Interviewer: The target is a HEPN domain-containing protein from Candidatus Bathyarchaeota archaeon.

Target sequence: MELIDLASRGWALRYLREARAELRLAKEEPSLSLMFSLEAARKAQACIYHCLGSAQALEMLVLDAVMEHKTPSDKVIRLLMATEQLIHAISGTEDPREAYRLASGAVELAARVVREVLGRGEGER

Starting minibinder: MESEFEPFLDVILFFIRKGDLELAELILEVFGGSGAEEIKEILKTSSSPEEAIEALRKFFKER

Backbone model:
Amino acid sequence: MELIDLASRGWALRYLREARAELRLAKEEPSLSLMFSLEAARKAQACIYHCLGSAQALEMLVLDAVMEHKTPSDKVIRLLMATEQLIHAISGTEDPREAYRLASGAVELAARVVREVLGRGEGER
Amino acid sequence: MESEFEPFLDVILFFIRKGDLELAELILEVFGGSGAEEIKEILKTSSSPEEAIEALRKFFKER
Repeated sequence: MELIDLASRGWALRYLREARAELRLAKEEPSLSLMFSLEAARKAQACIYHCLGSAQALEMLVLDAVMEHKTPSDKVIRLLMATEQLIHAISGTEDPREAYRLASGAVELAARVVREVLGRGEGER
Repeated sequence: MESEFEPFLDVILFFIRKGDLELAELILEVFGGSGAEEIKEILKTSSSPEEAIEALRKFFKER
């Protein structure tokens, strides 16, 4: 609330929920698992991006939670670059288990970012 | 196996295999968790991605 506007928070949470739904579909629909894994990873990245839409809040929370910690925006940018590399790897693999594992990791990263950025003011009350 | 199993470990190993140890360490710091220092040491002392993977599997199995 205090560190990220309500619209960005809403979009981040929506993307996270959708990413988790895509992972469920990837597990349930083997013939489309590669596609759903890719979509899950893209939505996980979108979730992190919307957390960045509140740059002031992100700087404070990431600095406190991750490191002490010269350039929090640099680490967040690196994290977004990491998710882009994961998306690229998922799109390039023909192994649905590898795609699912990498996509699951991307979604977990997004969930952790959401907890660090959004959870301080809301989930505790 | 648990780690084949833990999604964040697969992401860390992906970047280890690419040789991007800084990014692997960043992701490790984001996930946090107990043992981050030990995992970092494993990354530094392993001579190949396969050794790192095996050491990490052992580390997480013991937890």

Designer: All the structures and outcomes here are computed predictions, with no experimental test behind them.

Interviewer: Does D20N give the binder better predicted affinity than the starting design has?

Designer: No, poorer predicted affinity. Binder D20 sits in a loop and only grazes target Q85. Asparagine removes its charge, and the complex is no longer modelled reliably. So faint a contact hardly explains the loss.

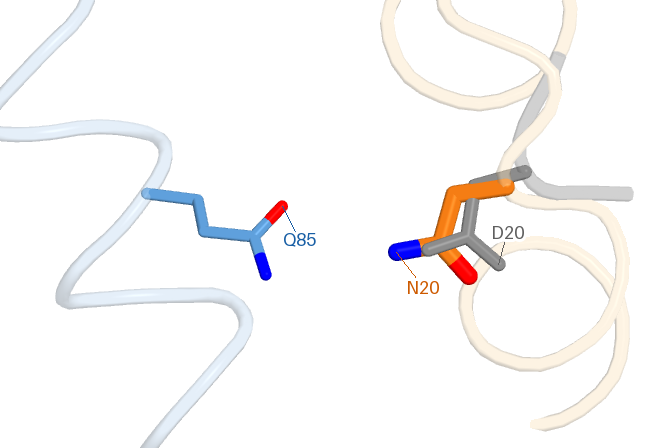
D20N beside target Q85, with the old side chain gray, the new one orange and target residues blue. Each close-up shows one of several predicted models, with close polar atoms joined by dashes; the text goes by what most predictions agree on, which may be fewer bonds.

Interviewer: Is V11Y together with L23Y likely to make the binder stickier?

Designer: No, likely less sticky. V11, on the binder's first helix, rests against target L86 and G105, while L23, on the second, rests against target R78 and A82. With both tyrosines the docking becomes uncertain. Crowding is plausible, but neither substitution can be blamed individually.

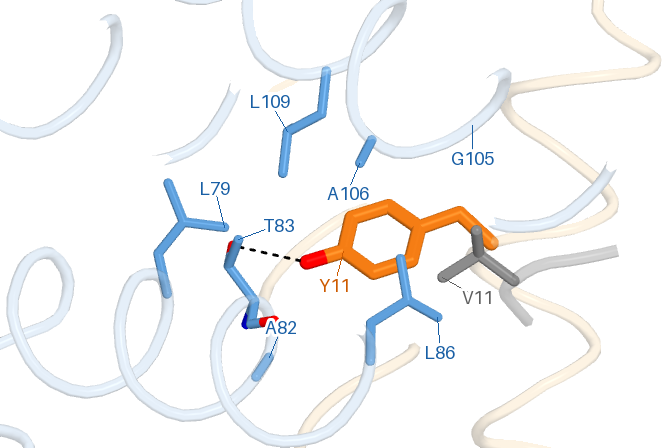
V11Y with target residues including L86, G105 and L109.

Interviewer: Should the F15R candidate bind less or more avidly than the running best?

Designer: Less avidly, by prediction. Binder F15, in the first helix, lies against target A82, Q85 and L86. With arginine no dependable arrangement emerges, perhaps because a charged group suits this largely nonpolar patch poorly.

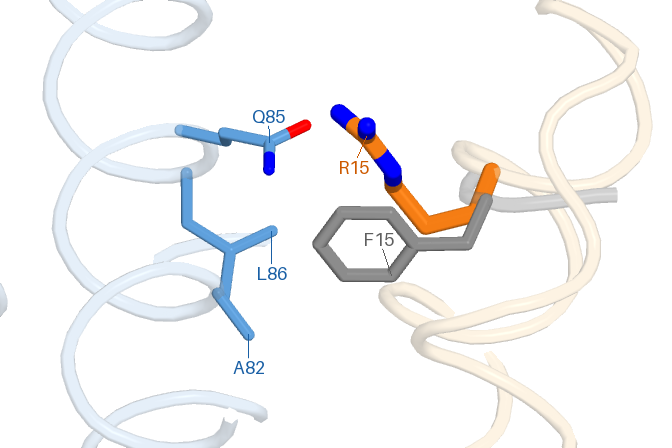
F15R laid onto the earlier pose, with target A82, Q85 and L86.

Interviewer: Does F31P retain, exceed or fall short of the running best's predicted binding?

Designer: It falls short in the model. Binder F31, in the second helix, leans on target L109 and R112, and its backbone hydrogen-bonds to R112. Proline leaves the placement unresolved. It constrains the backbone and lacks an amide hydrogen, so it may distort this stretch of helix.

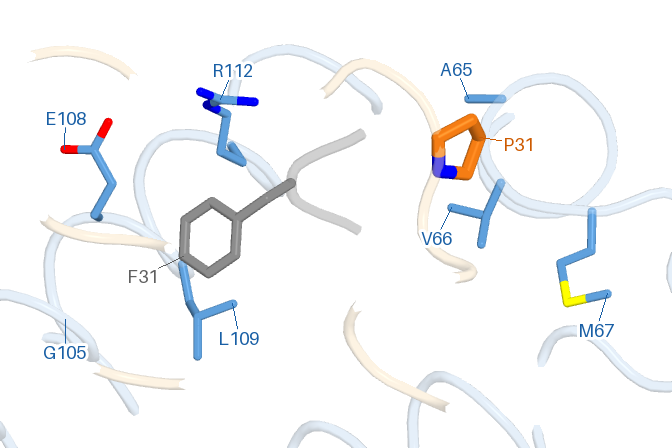
F31P laid onto the earlier pose, with target residues including E108, L109 and R112.

Interviewer: Does F31Q give better predicted affinity?

Designer: No, predicted affinity is poorer, again without a trustworthy complex. Glutamine is comfortable in helices, so backbone strain is an unlikely reason. A long polar side chain may be unwelcome beside target L109.

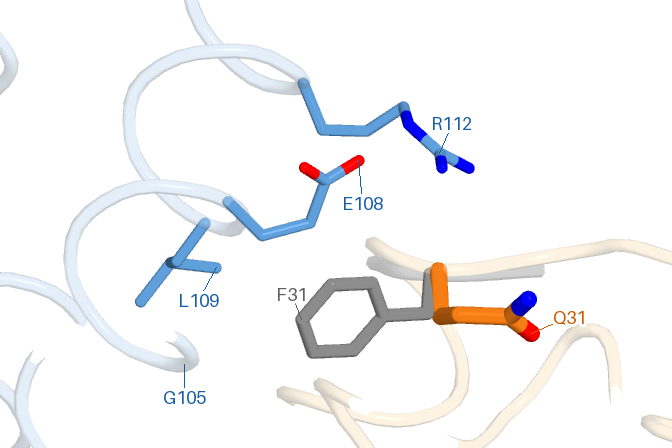
F31Q with target G105, E108, L109 and R112.

Interviewer: Is L23N likely to make the binder stickier?

Designer: Yes, likely stickier, and it becomes the running best. The leucine presses on target R78 and A82, whereas asparagine only brushes A82 and Q85. Meanwhile binder I27 gains contact with target L109. The smaller residue may let the second helix settle differently.

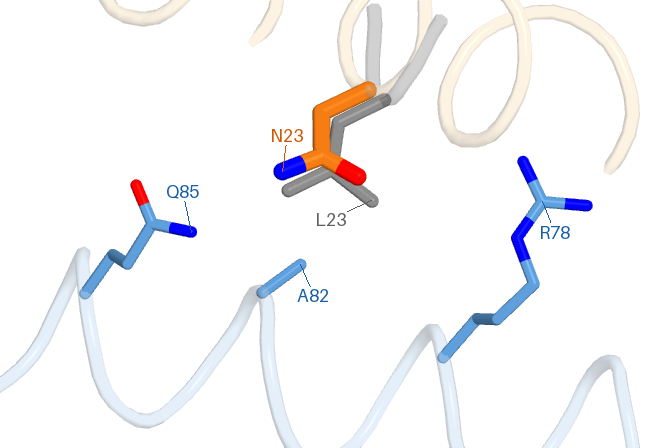
L23N with target R78, A82 and Q85.

Interviewer: Would you expect F15Y to bind less or more avidly?

Designer: Less avidly, I expect. Tyrosine adds just a hydroxyl, yet the model cannot place the binder with assurance. Taken with F15R, this suggests the patch around target A82 and L86 has little tolerance for a longer, polar-tipped side chain.

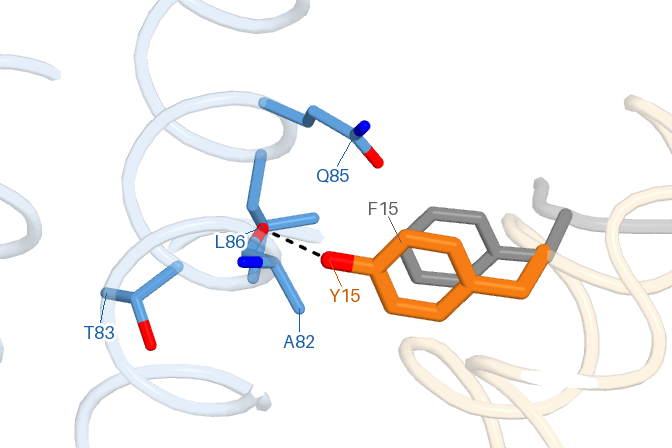
F15Y with target A82, T83, Q85 and L86.

Interviewer: Does D10E with K18T retain, exceed or fall short of the running best's binding?

Designer: It roughly retains the predicted binding. Both sit in the binder's first helix. Glutamate keeps the aspartate's contact with target R101 and adds a salt bridge, while threonine loses the lysine's hydrogen bond to target Q85. The effects may cancel, or both may be small. Neither substitution is kept.

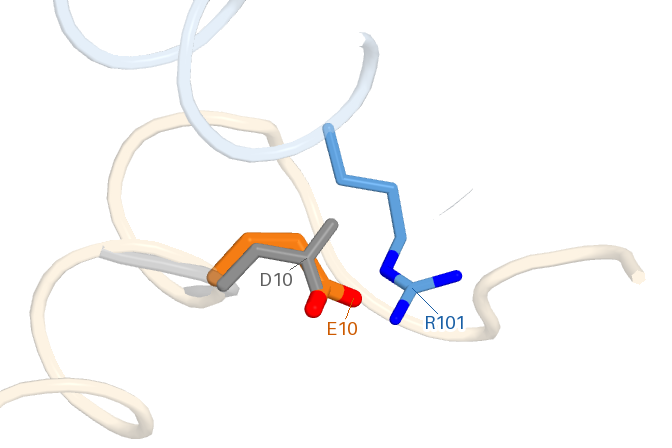
D10E with target R101.

Interviewer: Does F5M give better predicted affinity?

Designer: No, about equal predicted affinity, so it is dropped. Neither side chain at this first-helix position touches the target consistently. A salt bridge from binder E29 to target K75 disappears, apparently at little cost.

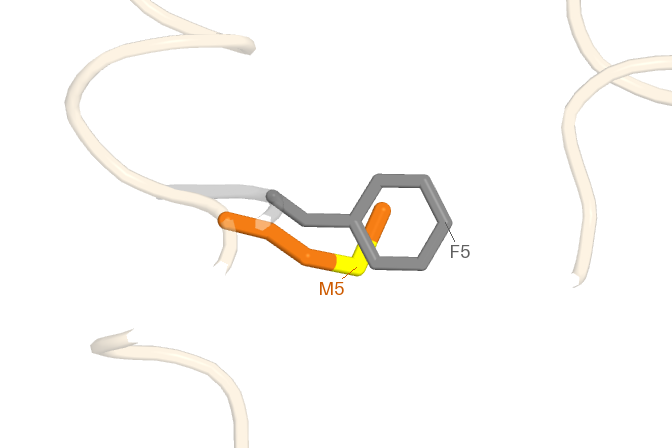
F5M, with no target residue near enough to draw.

Interviewer: Is L26S likely to make the binder stickier?

Designer: No, likely less sticky. Binder L26, in the second helix, nestles against target K75, R78 and L79. With serine the binding mode becomes doubtful. A small polar group probably cannot replace leucine against L79 and the hydrocarbon stems of the basic residues.

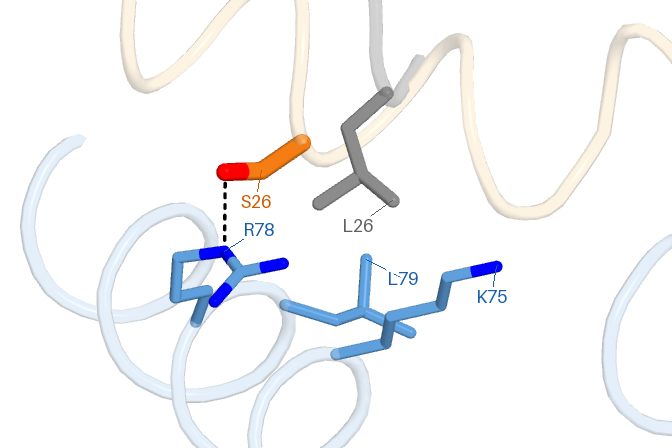
L26S with target K75, R78 and L79.

Interviewer: Should V11L bind less or more avidly than the running best?

Designer: About equally avidly, by prediction. Leucine keeps valine's contacts with target L86 and G105 and also reaches L102. The site seems to accept a somewhat larger aliphatic group without rewarding it, so valine stays.

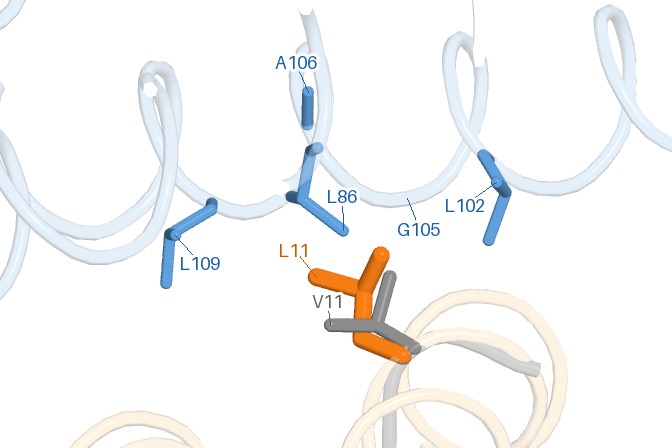
V11L with target residues including L86, L102 and G105.

Interviewer: Does F14M with L26E retain, exceed or fall short of the running best's binding?

Designer: It is predicted to fall short, with no convincing docked structure. Binder F14, in the first helix, covers target Q85, L86, A89 and L102, and methionine gives up its flat ring. Glutamate puts a charge where binder L26 meets target L79. Since L26S also fares poorly, losing that leucine could suffice, leaving methionine's effect unknown.

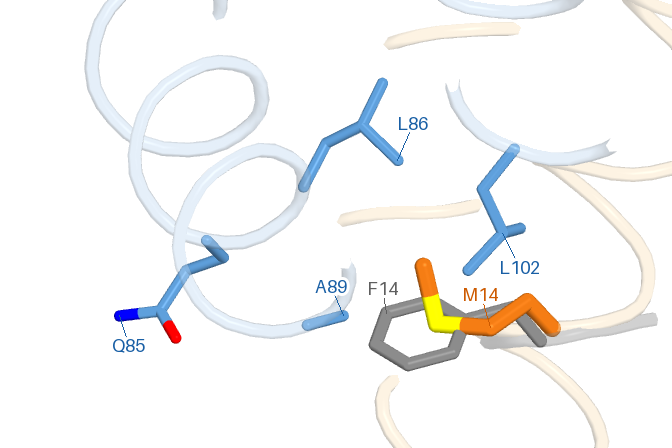
F14M with target Q85, L86, A89 and L102.

Interviewer: Does D10S with F31A give better predicted affinity?

Designer: Yes, better predicted affinity, and both enter the running best. Serine still touches target R101. Alanine gives up the ring's contacts with target E108 and L109 but keeps the backbone hydrogen bond to R112. Binder E29 loses its salt bridge to target K75. The contacts don't explain the gain, and neither substitution can take sole credit. Still, the ring at binder position 31 looks dispensable here. Alanine may avoid both proline's distortion and glutamine's polar bulk, though those come in an earlier background.

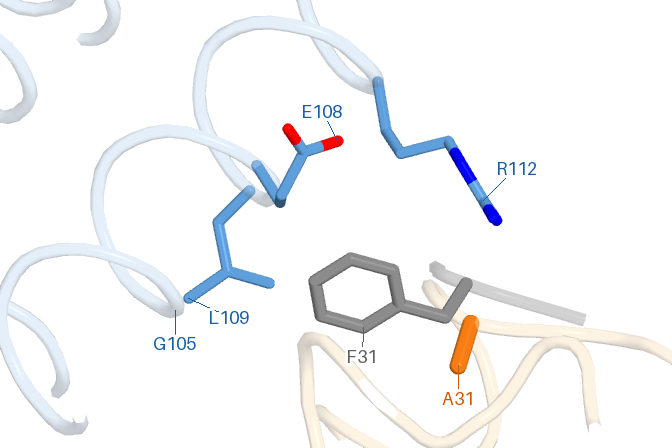
F31A with target G105, E108, L109 and R112.

Interviewer: Is E2S likely to make the binder stickier?

Designer: No, likely unchanged. At the start of the binder's first helix, neither glutamate nor serine holds a lasting contact with the target. E2 stays.

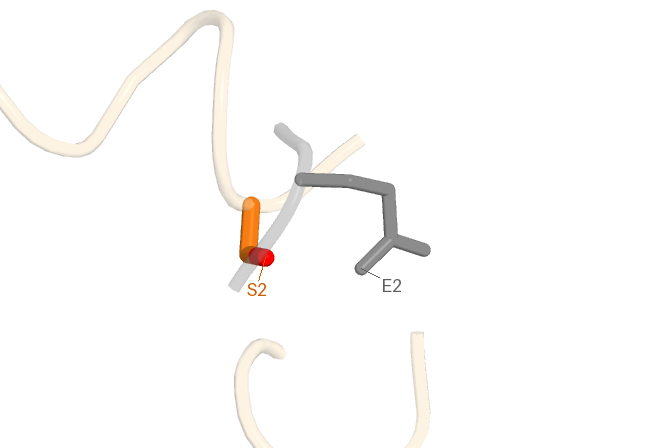
E2S, with the old binder laid onto the new pose and no target residue close enough to draw.

Interviewer: On this running best, should F5M bind less or more avidly?

Designer: About equally avidly in the model. Binder position 5 still does not engage the target with either side chain, and phenylalanine remains.

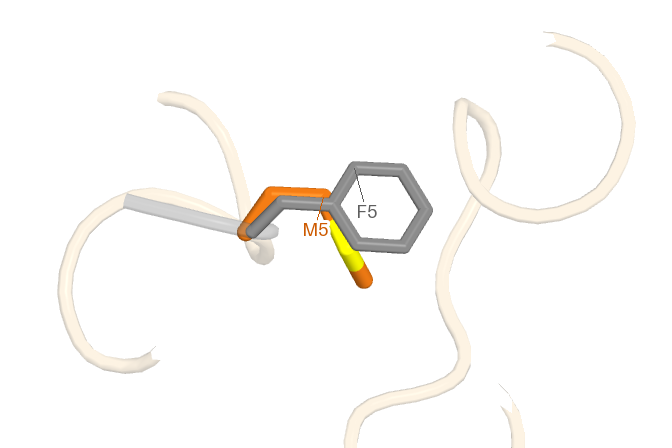
F5M, with no target residue within drawing range.

Interviewer: Does G35T retain, exceed or fall short of the running best's binding?

Designer: It far exceeds it in predicted binding and becomes the running best. Neither glycine nor threonine at this third-helix position has a stable contact with the target. Elsewhere, however, binder E4 gains a salt bridge to target R112, and binder P7 settles against target S104. Replacing flexible glycine may steady the fold and help present the first helix, though that is an inference.

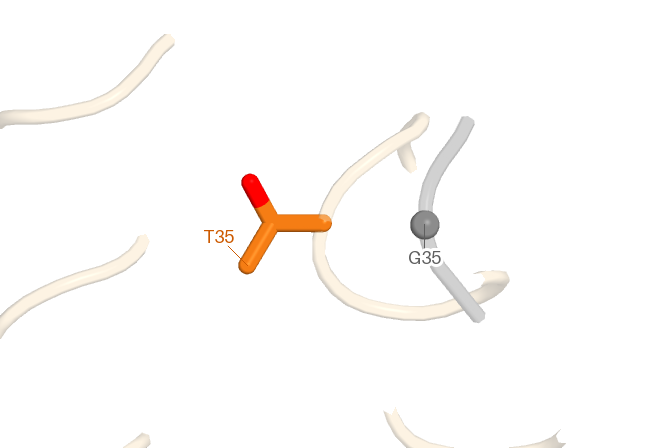
G35T, with no target residue near enough to show.

Interviewer: Does V11I give better predicted affinity?

Designer: No, about equal predicted affinity. Isoleucine adds target L102 and L109 to valine's contacts with L86 and G105. As with leucine, the extra reach brings no clear benefit, so valine is kept.

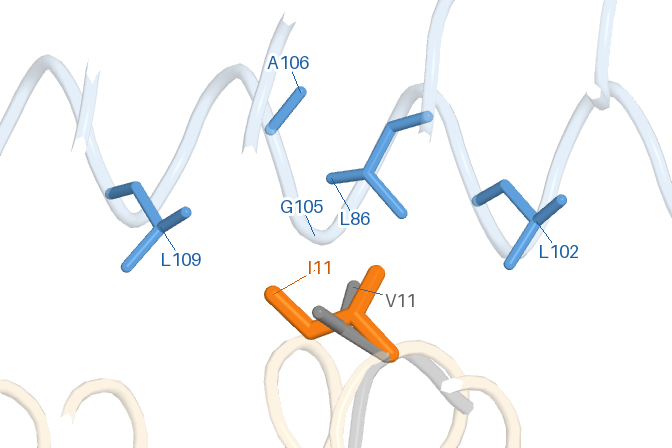
V11I with target residues including L86, L102, G105 and L109.

Interviewer: Is L13F with F14Y likely to make the binder stickier?

Designer: No, likely unchanged, and neither is kept. Binder position 13, in the first helix, has no persistent target contact before or after. Y14 keeps the ring's contacts with target L86, A89 and L102 but loses Q85, while binder V11 picks up target L102. In this pairing, position 14 seems to tolerate the hydroxyl that position 15 does not.

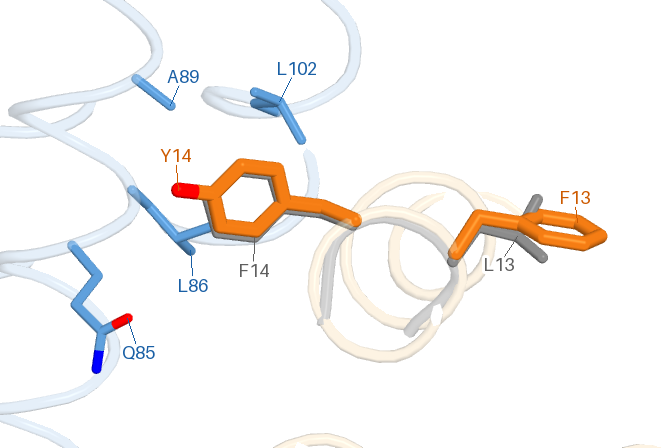
F14Y and L13F, with target Q85, L86, A89 and L102.

Interviewer: Which design comes out best overall?

Designer: The one carrying L23N, D10S, F31A and G35T. It is predicted to bind far better than the starting design, with a confidently modelled interface.

Final sequence: MESEFEPFLSVILFFIRKGDLENAELILEVAGGSTAEEIKEILKTSSSPEEAIEALRKFFKER

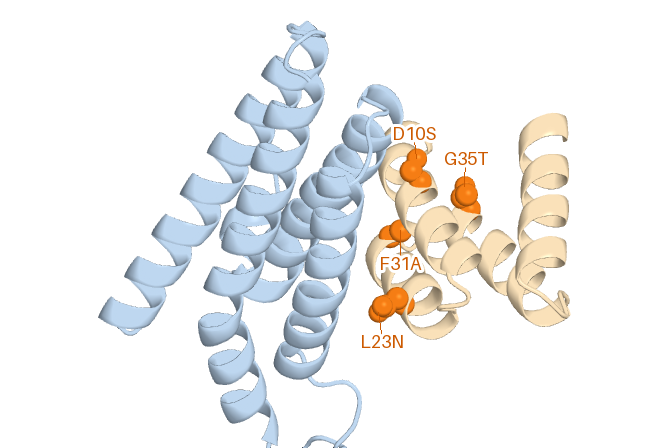
The final complex, with the target pale blue, the binder pale orange and side chains that differ from the start as orange spheres.

Interviewer: What does this target want from a binder?

Designer: The predictions favor nonpolar side chains against its helical face around A82, L86, A89, L102 and G105. On the binder, that means a modest aliphatic residue at 11, phenylalanine or possibly tyrosine at 14, and phenylalanine at 15. Binder L26, I27 and V30 extend the packing across target L79 and L109, while binder P7 and F8 meet target E108 and its neighbors.

Polar contacts complete the modelled interface. Target R112 takes a salt bridge from binder E4 and hydrogen bonds from the backbone of binder V30 and A31, and target Q85 pairs with binder K18. The predictions also favor asparagine at binder position 23, serine at 10 together with alanine at 31, and threonine at 35, although it has no steady target contact.

They weigh against arginine or tyrosine at 15, serine at 26, proline or glutamine at 31, asparagine at 20, and the pairs V11Y with L23Y and F14M with L26E. Enlarging position 11 to leucine or isoleucine adds contacts without improving predicted binding.